# Substitutions in an antibody Fv against RecX

The target was the recombination regulator RecX from Betaproteobacteria.

Target sequence: MSALRDKLLNLLARREYSRAELWQRLVRETTGEVEQQQLAALLDDYQARGWLSDRRFAQAWVNSHLRRHGSLRLRQDLAQRGVSREDIAEALAELPDELSRAREVWQRKFGQLPQDQKEYAKQMRFLASRGFAFDIAQQVLKPPRE

Starting Fv, numbered sequentially along each chain: VH: DVQLQESGPSLVKPSQTLSLTCSVTGDSITSGYWSWIRKFPGNRLEYMGYVLDKDFGEYNPSLKSRISITRDTSKNQYYLDLNSVTTEDTATYYCANPVYFYWGQGTLVTVSA VL: DIVLTQSPATLSVTPGNSVSLSCRASQSVDDEFHWYQQKSHESPRLLIKFASELESGIPSRFSGSGSGTDFTLSINSVETEDFGMYFCQQDDDFPLTFGGGTKLEIK

Predicted complex (target, then binder):
Amino acid sequence: MSALRDKLLNLLARREYSRAELWQRLVRETTGEVEQQQLAALLDDYQARGWLSDRRFAQAWVNSHLRRHGSLRLRQDLAQRGVSREDIAEALAELPDELSRAREVWQRKFGQLPQDQKEYAKQMRFLASRGFAFDIAQQVLKPPRE
Amino acid sequence: DVQLQESGPSLVKPSQTLSLTCSVTGDSITSGYWSWIRKFPGNRLEYMGYVLDKDFGEYNPSLKSRISITRDTSKNQYYLDLNSVTTEDTATYYCANPVYFYWGQGTLVTVSA
Amino acid sequence: DIVLTQSPATLSVTPGNSVSLSCRASQSVDDEFHWYQQKSHESPRLLIKFASELESGIPSRFSGSGSGTDFTLSINSVETEDFGMYFCQQDDDFPLTFGGGTKLEIK
Repeated sequence: MSALRDKLLNLLARREYSRAELWQRLVRETTGEVEQQQLAALLDDYQARGWLSDRRFAQAWVNSHLRRHGSLRLRQDLAQRGVSREDIAEALAELPDELSRAREVWQRKFGQLPQDQKEYAKQMRFLASRGFAFDIAQQVLKPPRE
Repeated sequence: DVQLQESGPSLVKPSQTLSLTCSVTGDSITSGYWSWIRKFPGNRLEYMGYVLDKDFGEYNPSLKSRISITRDTSKNQYYLDLNSVTTEDTATYYCANPVYFYWGQGTLVTVSA
Repeated sequence: DIVLTQSPATLSVTPGNSVSLSCRASQSVDDEFHWYQQKSHESPRLLIKFASELESGIPSRFSGSGSGTDFTLSINSVETEDFGMYFCQQDDDFPLTFGGGTKLEIK
């Protein structure tokens, strides 16, 4: 327990974590159900004290990735890390305009509207891969006549 | 979490159409990027094609007009149809979502007389 | 099509040693590049996305580097669970393509 507590404190001193991330990282070092229950209680205590917060983790995650990733990707990333639907929705609600962010990402990668259908598909795939919705990507791009 | 599961026949005769279904749970297929990928004996992977919203999609030129990828949003499923199969179409078929890097478990399809 | 050339085709390694796997693209794919592991009868497992981003749940002994045309997957202190096939993949240009694979096997 004291070794696990020391690791937990060292991790949290460096950055925000989700509860699920800490659980996954630390549970491997527990022995048996009793120690797992003690780890769960320790994480509960740290959450109650405010030292561990999925809400802060989600906000920090969004802030560090919002210039590269669209809302679909940010949502998936946070869900994979065990953040609740409510905390994800809250973190994403504070994002700057989605279309503006998509245009910024597009400008850095391409900077020129597609001139044929092959390039249009390439740029559409790129924006989709960064987690932007199809409707947002359509507003950034215009289908070429050809 | 999004989960993808392939279903369909494990044996198809040459010249027939191979038809597979991908069932998606945990999200709606009305948005996103839904793909089929196959792995041949000998470990070669081939990207077959995808479908997006509004039936936008592309097919690998190596499959020419033999391939069709469609979806049914009411069932939250998307489909592969590969026409005129030969023994060279024997492979493990995966549905996949490259935006989220999800893969189905794969289904082996053997094309044999 | 963008051709991805993986080398070596086979790596034999004693557990505990470190290895590097190489993948070269026939044209720049920027960082639209990913690494997968696949064991027999399993689906591909994402290890590294966008050239260097470690996927959640993947051990830190895995790392990726490179950009443009030359990419490397590194495994520090190989464990017995790491043996299997490794594939690189690009999604910069259609059709998406995969490397031919590197088999990592016990020496």

All structures and outcomes here were computed from predicted interfaces, and none was measured.

## Light-chain CDR3

The first design paired light-chain D91->S with D93->E, which was predicted to be beneficial for binding. Position 91 made no steady contact with either side chain. Light-chain D93 had only grazed target K118, K122 and R125, whereas the glutamate formed a salt bridge with K122. Its extra methylene plausibly brought the carboxylate within reach, although neither substitution was tested alone. Both were carried forward as the working design.

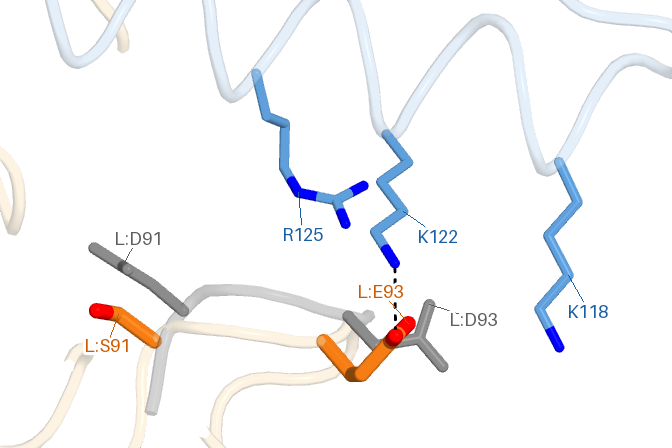
Light-chain D91->S and D93->E, with old side chains in gray, new ones in orange, and target K118, K122 and R125 in blue. These views use one predicted model apiece and draw its polar contacts as dashes; the text counts only contacts that most of the models share.

## Heavy-chain CDR3 and CDR2

According to the structural model, heavy-chain V99->Q in CDR3 decreased binding. The valine had rested against target S129, while the glutamine lay against target A128 and hydrogen bonded to its backbone. Two light-chain salt bridges appeared, but heavy-chain S31 and Y100 lost their packing with target L72 and R73, respectively. The new polar contacts apparently did not repay that loss, and the valine stayed.

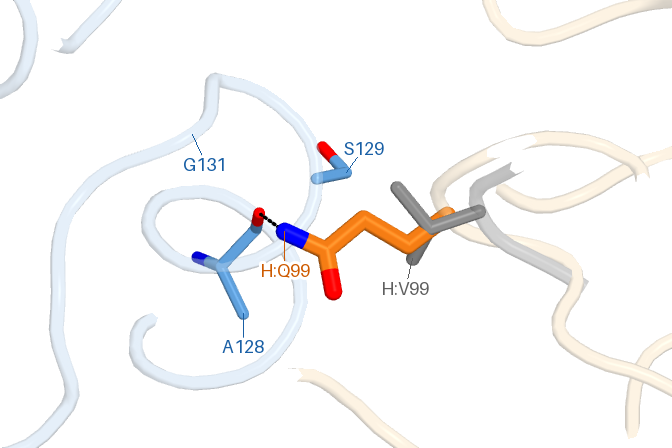
Heavy-chain V99->Q with target A128, S129 and G131.

With heavy-chain F56->V in CDR2, binding was predicted to be severely compromised. The phenylalanine had covered target Y120, A121, M124 and F134, a largely hydrophobic patch well suited to an aromatic ring. Valine held no steady contact there, presumably because it was too short to span that surface. The substitution was dropped.

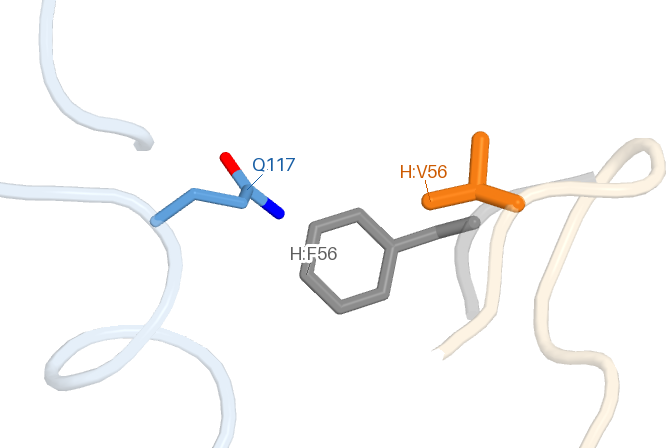
Heavy-chain F56->V near target Q117, with the old binder superimposed on the new pose.

Heavy-chain Y50->R, also in CDR2, sharply lowered predicted affinity. The tyrosine had packed against target R125, so an arginine here could have set two positive charges side by side. That explanation remained tentative, because the variant could not be placed on the target with confidence. The working design kept its tyrosine.

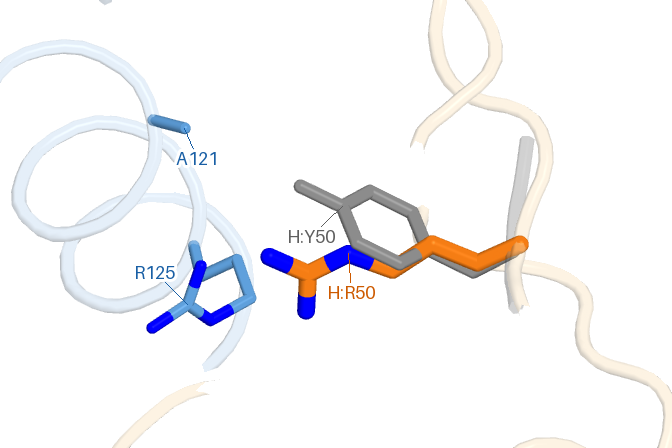
Heavy-chain Y50->R with target A121 and R125, the variant overlaid on the earlier design's pose.

The heavy-chain F56->L variant was predicted to bind less avidly than the working design. Leucine kept the position hydrophobic, yet made no lasting contact with the patch that the ring had covered. It cost less than valine had, but the result suggested that the patch needed the reach or flat face of a ring as well. Leucine was not adopted.

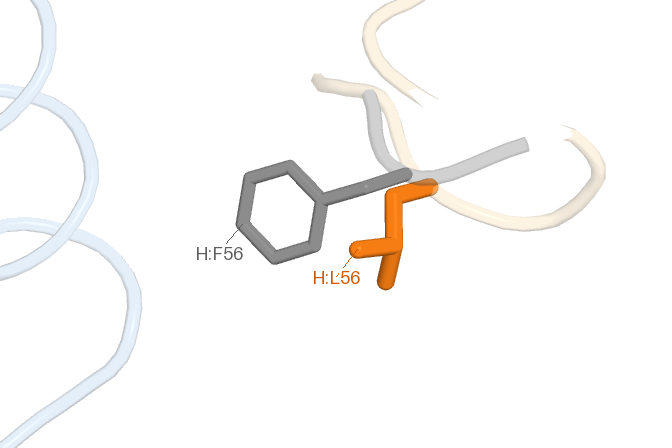
Heavy-chain F56->L, with the old binder superimposed on the new pose.

## Heavy-chain CDR1 and CDR2

When the binder took on heavy-chain Y33->T and E58->Q, its modelled engagement with RecX was greatly impaired. In CDR1, position 33 only brushed target R125 before and after. In CDR2, the glutamine at 58 kept the packing against target A121 but lacked the glutamate's salt bridge to R125. Losing that charge pair was a plausible cause, though removal of the tyrosine ring could also have mattered. Neither substitution was kept.

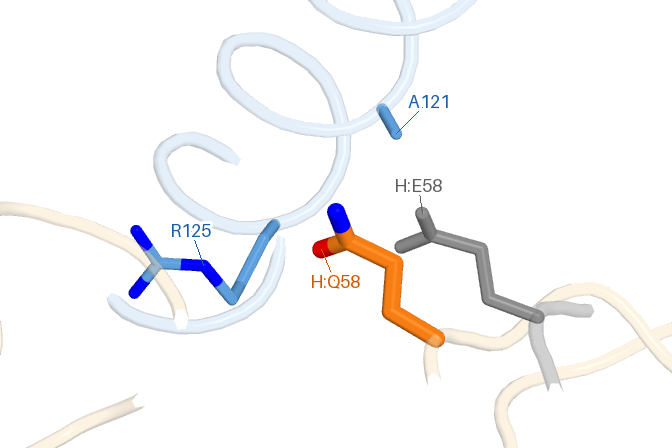
Heavy-chain E58->Q with target A121 and R125.

For predicted binding, heavy-chain D53->S together with F56->L was strongly detrimental. Both original CDR2 residues had touched target F134, neither replacement held a steady contact, and the Fv shifted on the target. Since leucine alone had cost less, the serine probably added to the damage, at least in this combination. The pair was discarded.

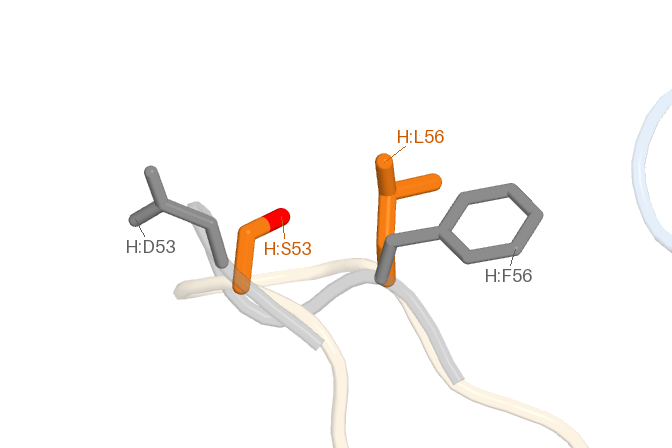
Heavy-chain D53->S and F56->L, with the old binder overlaid on the new pose.

In the model, heavy-chain F56->I greatly decreased binding. Isoleucine lost the ring's contacts with target Y120, A121, M124 and F134. The pose moved as well, and heavy-chain Y50 and E58 no longer packed against target R125 and A121, respectively. The ring therefore seemed to help seat the surrounding loop, and it stayed in the working design.

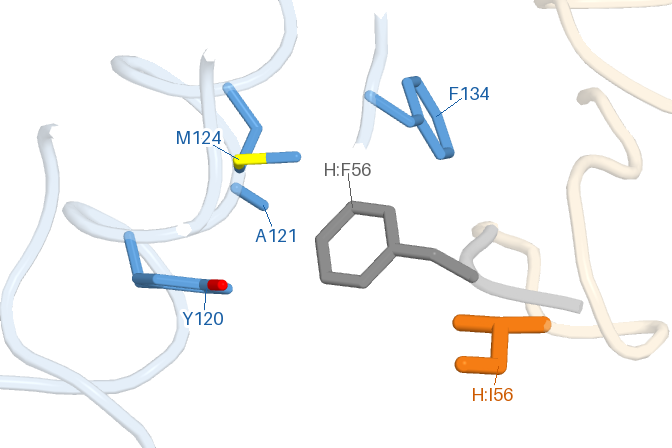
Heavy-chain F56->I with target Y120, A121, M124 and F134.

## The heavy-chain CDR3 tyrosines

If heavy-chain Y100->D and Y102->F were made, binding was expected to be badly compromised. The tyrosine at 100 had lain against target R73 and Q76, whereas the aspartate offered only a backbone hydrogen bond to Q76. At 102, phenylalanine still touched Q76 but, lacking the hydroxyl, lost the hydrogen bond to it. Tyrosine may suit this polar helix because it supplies both a packing surface and a polar tip. The two effects could not be separated, and both tyrosines were retained.

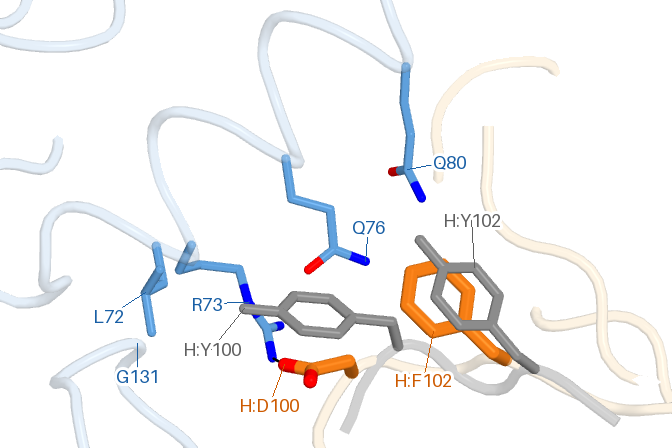
Heavy-chain Y100->D and Y102->F with target L72, R73, Q76, Q80 and G131.

## Light-chain position 94 and the heavy-chain loops

Combining heavy-chain S31->D with light-chain F94->Y lowered computed affinity by a large margin. The CDR1 residue at 31 traded target L72 for F134, and the new CDR3 tyrosine packed against target R125, which the phenylalanine had only skimmed. However, the Fv shifted, so that heavy-chain F56 lost target M124 and F134 and heavy-chain Y50 lost R125. That disruption may have outweighed the local gains, and the design was set aside.

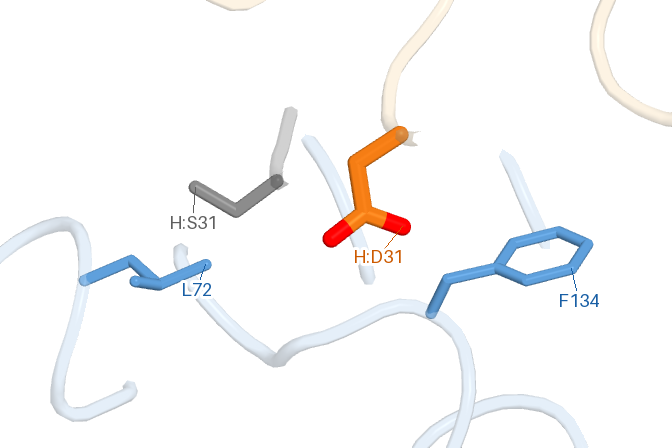
Heavy-chain S31->D with target L72 and F134.

The variant with heavy-chain E58->L and light-chain F94->W was predicted to bind far less avidly than the working design. Leucine gave up the contact with target A121 and the salt bridge to R125, settling against target K118, which the bulky tryptophan only grazed. The pose changed, and heavy-chain F56 again came away from target M124 and F134. Lost charge, added bulk or both could have been responsible, and neither substitution was carried forward.

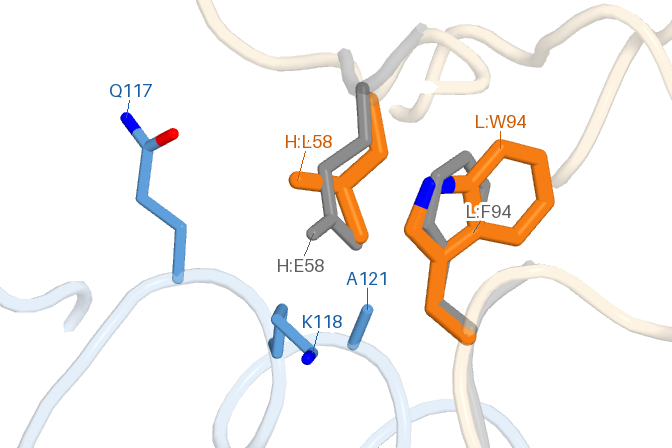
Heavy-chain E58->L and light-chain F94->W with target Q117, K118 and A121, the old binder superimposed on the new pose.

## Heavy-chain CDR3 and its neighbors

With heavy-chain P98->D in CDR3, engagement with RecX was expected to be enhanced. The proline had made no steady contact and the aspartate hardly reached target S129, so direct contacts explained little. Nearby, heavy-chain Y33 gained packing against target R125 and S129, and heavy-chain L52 against target A128. Meanwhile, heavy-chain V99 left S129 and heavy-chain Y100 left target R73. Replacing a rigid proline may have let the loops settle differently, and an acid may have suited this basic surface. The substitution joined the working design.

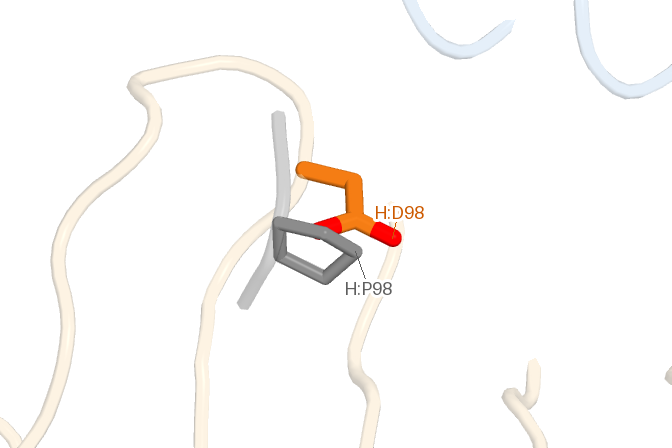
Heavy-chain P98->D, with no target residue near enough to be drawn.

On this new background, heavy-chain V99->Q was predicted to be neutral for binding. The valine now packed against target R73, and the glutamine touched target G131 instead, while heavy-chain L52 lost target M124. The same substitution had been costly earlier, perhaps because the valine then supplied packing on target S129 that heavy-chain Y33 had since taken over. With no clear gain, it was not kept.

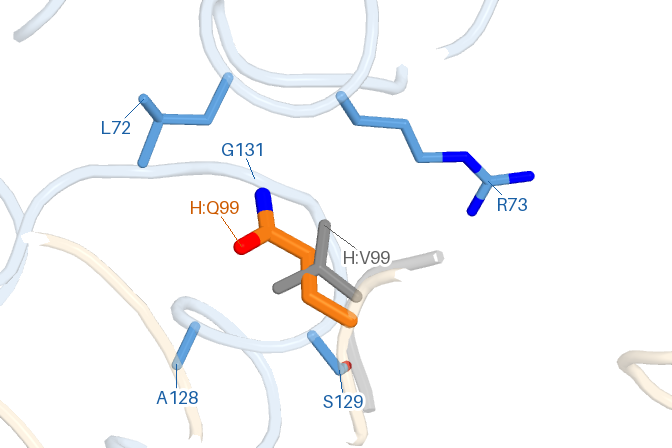
Heavy-chain V99->Q with target L72, R73, A128, S129 and G131.

According to the structural model, heavy-chain Y33->L with L52->Y left binding essentially unaffected. The tyrosine at 52 kept the leucine's contacts with target M124, A128 and F134, added A133 and A137, and hydrogen bonded to the target backbone from F132 to F134. The leucine at 33 held target A128 and S129 but lost R125. Heavy-chain K54 and light-chain F94 also lost packing. Gains and losses may have cancelled, and the working design stood.

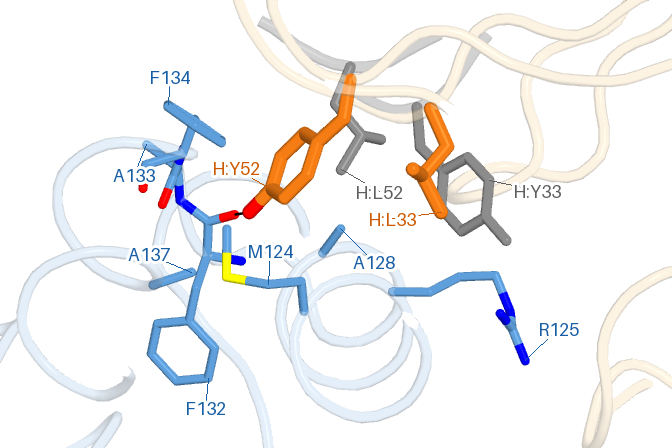
Heavy-chain Y33->L and L52->Y with target M124, R125, A128, F132, A133, F134 and A137.

If heavy-chain F56->V and V99->Q were made together, binding was expected to be compromised. Of the hydrophobic patch, valine reached only target F134. The glutamine exchanged the contact with target R73 for packing on target A128 and a hydrogen bond to its backbone. Because the glutamine alone had been neutral on this background, the missing ring was the likelier cause. The pair was dropped.

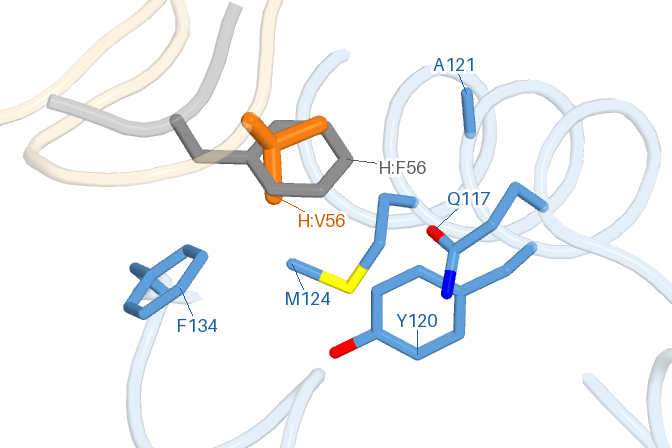
Heavy-chain F56->V with target Q117, Y120, A121, M124 and F134.

## The whole interface

The best design carried light-chain D91->S and D93->E plus heavy-chain P98->D. It was predicted to bind far better than the starting Fv, with a confidently modelled interface.

Final sequence: VH: DVQLQESGPSLVKPSQTLSLTCSVTGDSITSGYWSWIRKFPGNRLEYMGYVLDKDFGEYNPSLKSRISITRDTSKNQYYLDLNSVTTEDTATYYCANDVYFYWGQGTLVTVSA VL: DIVLTQSPATLSVTPGNSVSLSCRASQSVDDEFHWYQQKSHESPRLLIKFASELESGIPSRFSGSGSGTDFTLSINSVETEDFGMYFCQQSDEFPLTFGGGTKLEIK

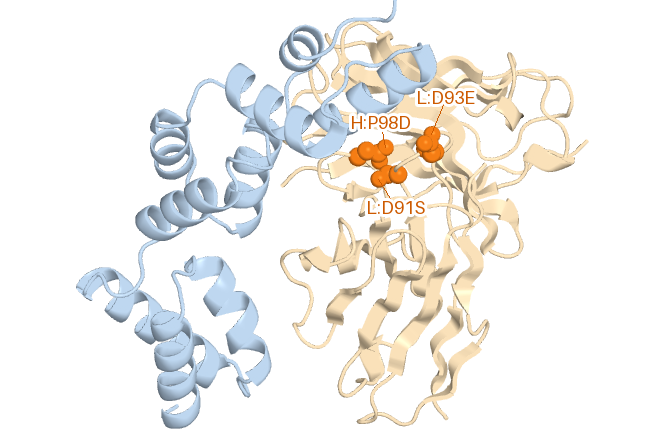
The final complex, with RecX in pale blue, the binder in pale orange, and side chains that differ from the start as orange spheres.

The predictions favored phenylalanine at heavy-chain 56, spread over target Y120, A121, M124 and F134. Valine, leucine and isoleucine all fell short there. Around target R125, they favored tyrosine at heavy-chain 50 and, judging from paired substitutions, glutamate at heavy-chain 58. The heavy-chain tyrosines at 100 and 102, also tested only together, suited the helix around target Q76.

On the light chain, the favored design met basic target residues with acids: D30 paired with target K109, E32 with R130, E53 with R68, and D92 and E93 with K122. Of these positions, only 93 was varied.

The predicted gains came from CDR3 positions that had made little or no contact. The predictions argued against shrinking the aromatic anchor, placing a positive charge beside target R125, or accepting a new contact that came with heavy-chain CDR2 slipping off its hydrophobic patch.